A leucine on a helix of the target, a response regulator from Pseudorhodoplanes sp., sits among side chains from all three helices of the starting minibinder. Beside it lie a methionine, several glutamates and a loop bearing proline, tyrosine and arginine. All structures and binding outcomes here are computed, not measured.

Target: MTSDRRPLVLVVEDETLLREMIAFEFEMSGFEVVDAGSAEEALRRLKDIPVLDLLFTDIRLPGMDGWSLATEVRSQRPDAPVIYASGNAERQQLLPRSEFIPKPYRPEEIFQVAADLGVDVPNIPME

Starting binder and first lead: PPSFEFSERFLRLVENGPSEEELRAFDEELFDAQFGGDDPESREFFYDRVLRFYNYLVRRYRRR

Co-folded model of the target and the binder:
Amino acid sequence: MTSDRRPLVLVVEDETLLREMIAFEFEMSGFEVVDAGSAEEALRRLKDIPVLDLLFTDIRLPGMDGWSLATEVRSQRPDAPVIYASGNAERQQLLPRSEFIPKPYRPEEIFQVAADLGVDVPNIPME
Amino acid sequence: PPSFEFSERFLRLVENGPSEEELRAFDEELFDAQFGGDDPESREFFYDRVLRFYNYLVRRYRRR
């Protein structure tokens, strides 16, 4: 009835091994994961996601970039928090309830940032 | 470069049981291709992530 639902993250990363690794790390933390290798694939998969708890996206993607993806996701899911993975000191124009994490990231930093954005992160120790 | 190159190579390492040196060399190549930074701390925790995923795959693909 109540909080048995795993939070769902949409992970967008174009490098297949990195995508598999971060999906694994989110799964170990208790998330349900939907992943995509491009923003366009992510938007297609979004149609099958009833509740999106977190968008985690690389900024640099082939085709549509992560910034444009987040704008489109937010237009459909106004409350969805966004975490951008950034390799460079690029754009700092943040939507509300969003944050950057520098690459290469530590999974613990991702989970802490998600919690700070209001995601109900499973099994995260609070201090 | 093909989007599957590192993923397929990694699976072959898992299947073949690499030495520590082989896994480290793969990790360094992946890191250089994806990040290009010189931060030793970042390299070390990234290797820890690669190693955790390697061990997970070993249990799924080689434990027979």

That leucine, target L17, touches binder F6, S7, F10, F26, L30 and F53. The binder's third helix covers target M21 and reaches the target loop at P104, Y105 and R106.

In round 1, F45D+F53Y leaves the design a weaker binder in prediction. Binder F45 lies against target P104, Y105 and R106, whereas aspartate reaches only R106. Binder Y53 keeps the old ring's contacts and adds a hydrogen bond to target E20, while the salt bridge to target E25 passes from binder R49 to R52. Reduced loop coverage may outweigh the new bond, and neither mutation is kept.

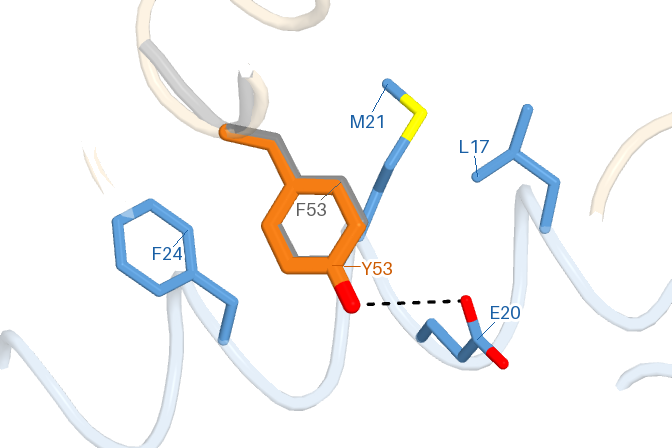
F53Y beside target L17, E20, M21 and F24, with the old side chain gray, the new one orange and target residues blue. In every panel, a dashed line is a polar contact in that particular model; the description keeps to bonds found in a majority of the models.

The F4S+F26I+R52F variant of round 2 should bind far less tightly than the current lead. Binder F4 rests on target T16 and binder F26 on target L17, while binder R52 only grazes target F24. Removing both rings could loosen the fit around the target helix, but the variant has no reliable placement to confirm this.

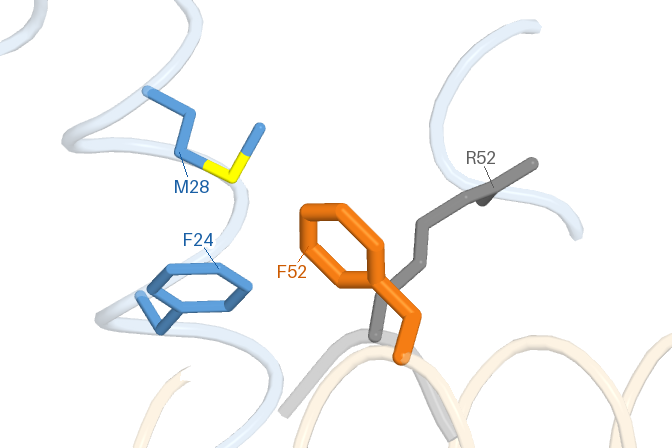
R52F overlaid on the lead's pose, near target F24 and M28.

Were the binder to take on F10D+Q34E+E41A in round 3, the predicted result would be a large loss of binding. The mutations put a carboxylate beside nonpolar target L17, bring another near acidic target E15, and remove binder E41's salt bridge to target R106. Any of these could explain why no convincing complex emerges.

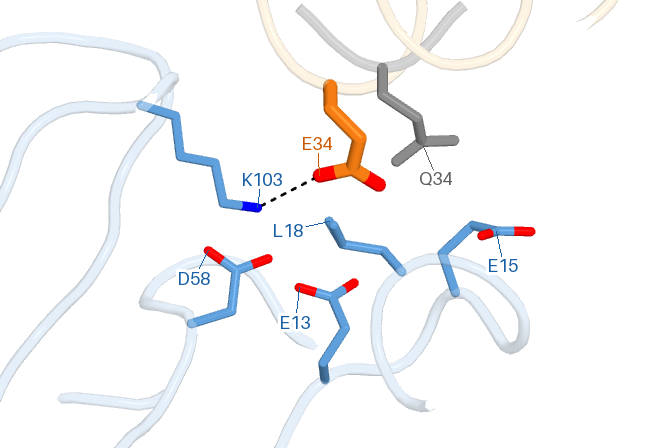
Q34E among target E13, E15, L18, D58 and K103.

Round 4 brings F35M+E41Q. Relative to the current lead, computed affinity is sharply lowered, and the binder's position is uncertain. The ring of binder F35 spans target L18, K103 and P104, a gap that flexible methionine may fill poorly. Neutral Q41 also cannot keep the binder's salt bridge to target R106, so the cause is unresolved.

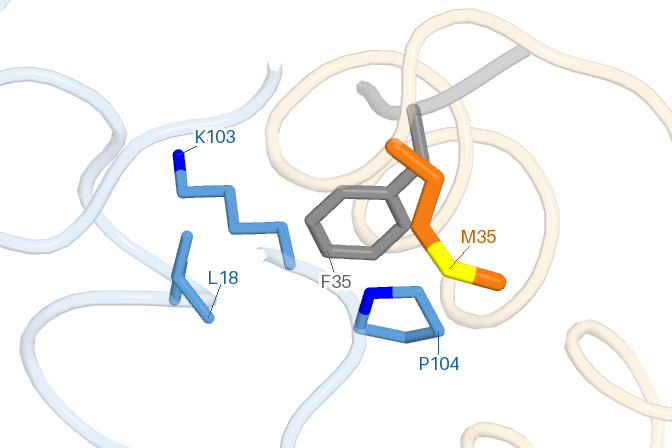
F35M with target L18, K103 and P104.

In round 5, S7A+F46M+R52I makes for a much weaker predicted binder, with no dependable pose. Alanine lacks the hydroxyl that binder S7 offers target E20, methionine replaces a ring lying on target L18 and M21, and isoleucine removes a charge at the rim. Thinner hydrophobic packing is a plausible cause, though no mutation is tested alone.

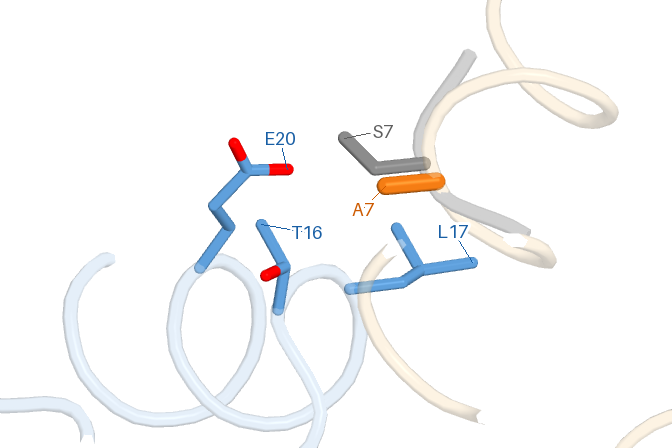
S7A overlaid on the lead's pose, near target T16, L17 and E20.

Round 6's F6H+Q34V variant should hold the target far more loosely than the current lead does. Binder F6 contacts target E15 and L17, and binder Q34 contacts target E15 and L18. Histidine is a more polar partner for leucine, and branched valine is shorter than glutamine and less suited to a helix. Without a trustworthy pose, both explanations remain tentative.

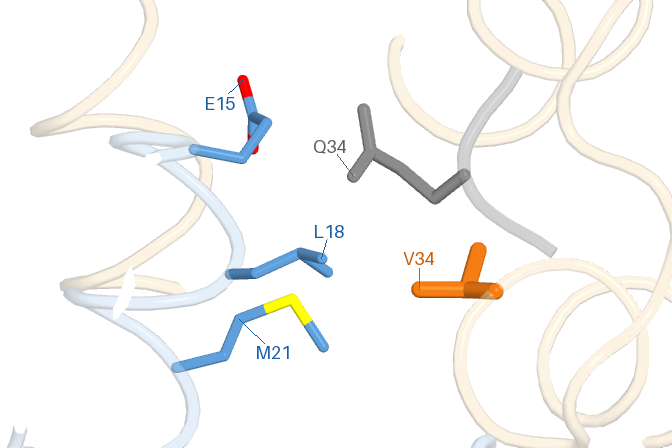
Q34V overlaid on the lead's pose, near target E15, L18 and M21.

With F26L+R49G+V50L in round 7, the expected result is a large loss of binding, and the complex is poorly defined. Binder R49 lies along target M21, Y105 and P107, pairs with target E25 and hydrogen-bonds to the backbone of target Y105. Glycine has no side chain to do this and tends to destabilize helices. The new leucines may also disturb the fit over target L17 and M21.

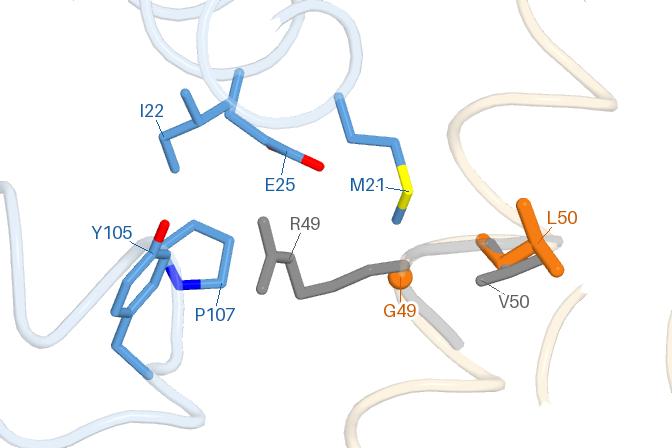
R49G and V50L with target M21, I22, E25, Y105 and P107.

For round 8, consider L30F+Y56Q. Predicted affinity is about level with the current lead, which stays. Binder F30 extends from target L17 to E15 and L18, and binder Q56 still touches target F24. Meanwhile binder F6 loses target E15, binder Q34 loses target L18, and binder S7 loses its bond to target E20. The larger ring seems to trade contacts with its neighbors.

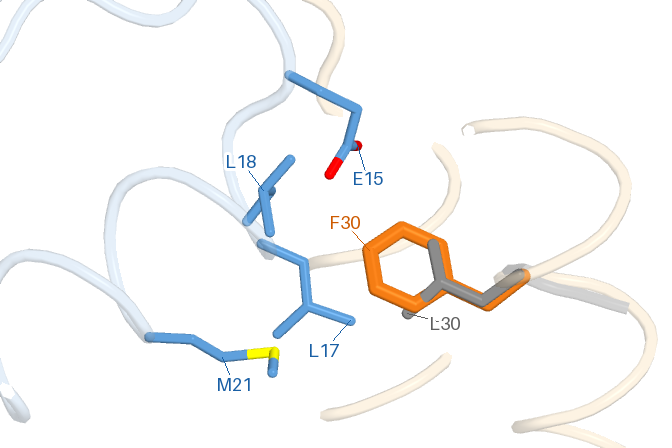
L30F with target E15, L17, L18 and M21.

In round 9, R49D+Y56D leaves a far weaker binder in the model, one that cannot be placed reliably. Binder position 49 loses its reach and now carries the same charge as its former partner, target E25. Binder position 56 offers target F24 a carboxylate in place of a ring. Repulsion and lost packing probably both contribute.

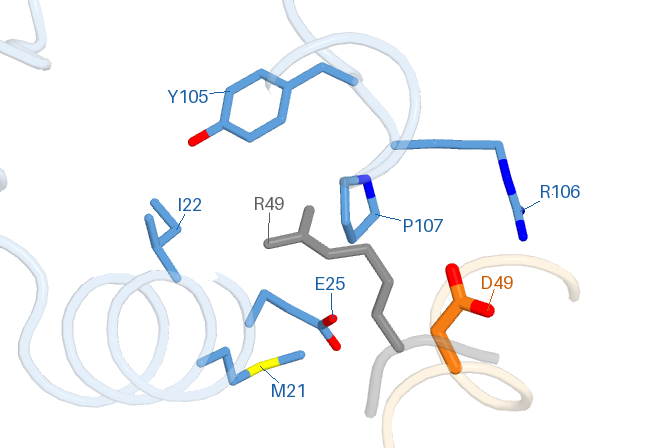
R49D with target M21, I22, E25, Y105, R106 and P107.

The S7A+Q34N+F53Y variant of round 10 should bind more tightly than the current lead. Binder A7 stays against target T16 and L17 but gives up the hydrogen bond to target E20. Binder Y53 now supplies one, while still covering target L17, M21 and F24. The shorter binder N34 retains target L18 and draws back from E15. Helix-friendly alanine and a new donor for the glutamate may complement each other, but S7A and F53Y each also appear in a losing variant, so credit belongs to the set. All three are carried forward.

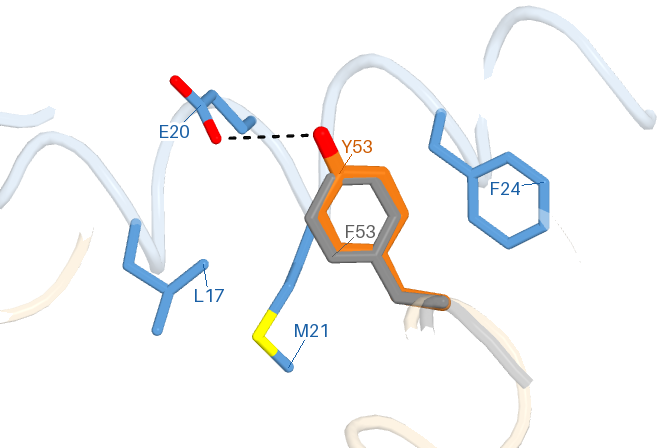
F53Y with target L17, E20, M21 and F24.

Were this lead to take on S42E+R49W in round 11, the modelled result would be improved binding. Binder W49 keeps arginine's contacts with target M21, Y105 and P107, adds target L18 and I22, and hydrogen-bonds to target E25. Binder R52 takes over the salt bridge to that glutamate, and binder E42 touches target P104 as serine does.

Nearby, binder N34 gains a hydrogen bond to target E15 and binder F35 reaches target Y105, while binder L30 and F46 lose target L18. The broad indole probably fills the space between the target's helix and loop more fully, although its effect is not separated from that of S42E. Both mutations join the lead.

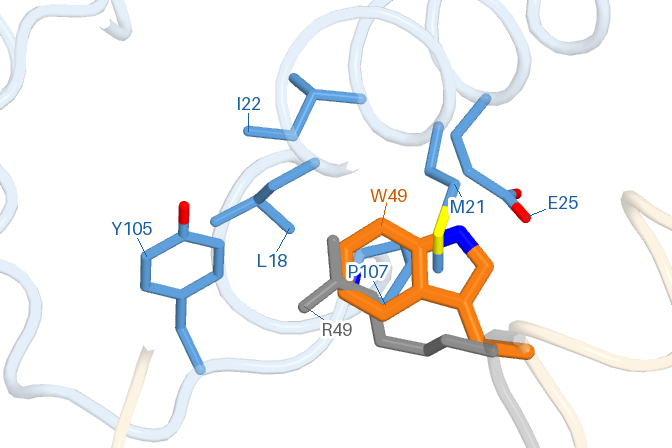
R49W with target L18, M21, I22, E25, Y105 and P107.

Round 12 tests S3P+Y56H. Computed affinity is neither clearly raised nor lowered, and the lead is unchanged. Binder position 3 hydrogen-bonds to target T16 through its backbone, and proline preserves those bonds. Binder H56 rests on target F24 much as tyrosine does.

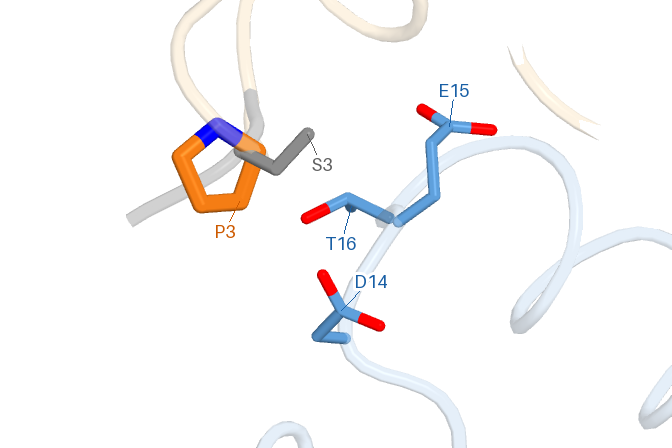
S3P with target D14, E15 and T16.

In round 13, S3P+F45D+Y56H yields a much weaker predicted binder with no settled pose. Only F45D distinguishes it from the preceding variant, which points to the aspartate. In the current lead, binder F45 lies across target R106, P107 and E108. A short carboxylate may give up that packing without gaining a useful charge pair.

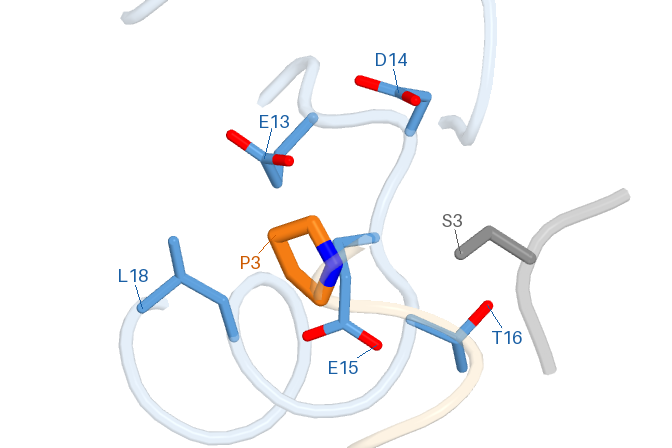
S3P overlaid on the lead's pose, near target E13, D14, E15, T16 and L18.

Round 14's S19T+L30F+F31M variant should bind far less tightly than the current lead. Binder position 19 has no lasting target contact either way. Binder F30 again spreads over target E15, L17 and L18, while binder F6 and N34 lose their hold on target E15. Binder M31 only brushes target P104, where phenylalanine sits snugly, though binder F45 gains target Y105. Since L30F is tolerated in round 8, F31M is a reasonable suspect, but that comparison involves a different lead.

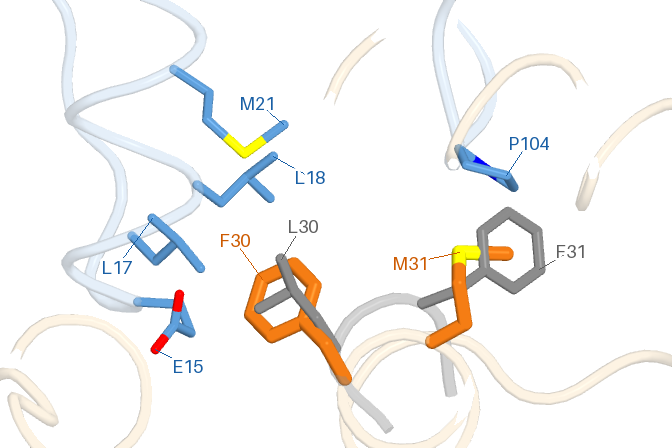
L30F and F31M with target E15, L17, L18, M21 and P104.

With F4E+F45E+Y56H in round 15, the expected result is little change in binding, so the lead stands. Binder E4 keeps contact with target T16 and adds a hydrogen bond to it. Binder E45 leaves target P107 and E108 but forms a salt bridge with target R106. Binder H56 stays on target F24, while binder Y53 loses its bond to target E20. The new polar contacts appear to offset the losses.

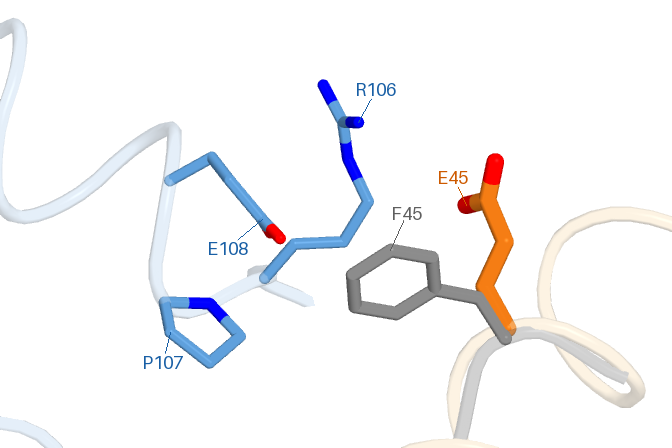
F45E with target R106, P107 and E108.

For round 16, consider S3P+F45D. Predicted affinity falls far below that of the current lead, and no credible pose emerges. Binder P3 preserves the bonds to target T16 in round 12, so suspicion again falls on aspartate. Glutamate's extra methylene may allow a pairing with target R106 that aspartate cannot make as well.

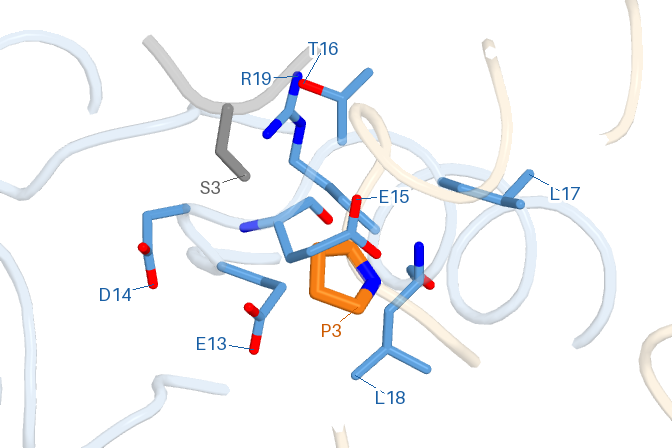
S3P overlaid on the lead's pose, near target residues E13 through R19.

The best design overall is the round 11 lead, which carries S7A+Q34N+S42E+R49W+F53Y and is predicted to bind better than the start, with a well-defined interface: PPSFEFAERFLRLVENGPSEEELRAFDEELFDANFGGDDPEEREFFYDWVLRYYNYLVRRYRRR

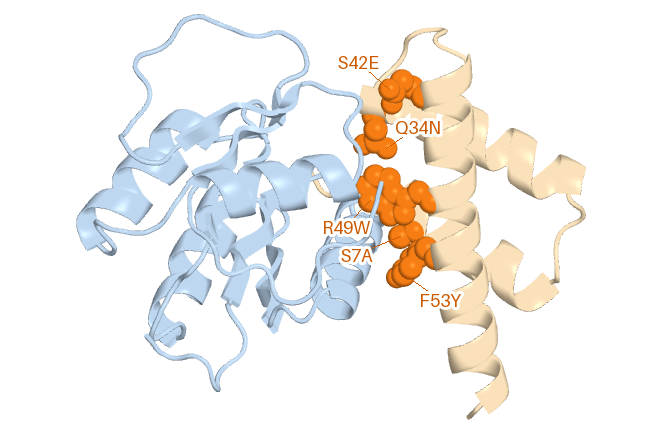
The final complex, with the target pale blue, the binder pale orange and side chains that differ from the start as orange spheres.

The predictions favor a hydrophobic collar around target L17, formed by binder F6, A7, F10, F26 and L30. Binder F46 and V50 cover target M21, and binder F31 and F35 lie against target P104. Every variant that replaces one of these phenylalanines fares much worse, though always alongside other mutations.

They also favor rings that both pack and donate a hydrogen bond: binder W49 toward target E25, and binder Y53 toward target E20. Binder N34 and R52 provide further polar partners for target E15 and E25, respectively.

The rim is more permissive. In the combinations tried, the binder accepts proline at 3, glutamate at 4, and histidine or glutamine at 56, while position 45 can meet target R106 with either phenylalanine or glutamate. The predictions argue most clearly against aspartate at binder position 45, and more tentatively against glycine or aspartate at 49 and a charge at 10, beside target L17.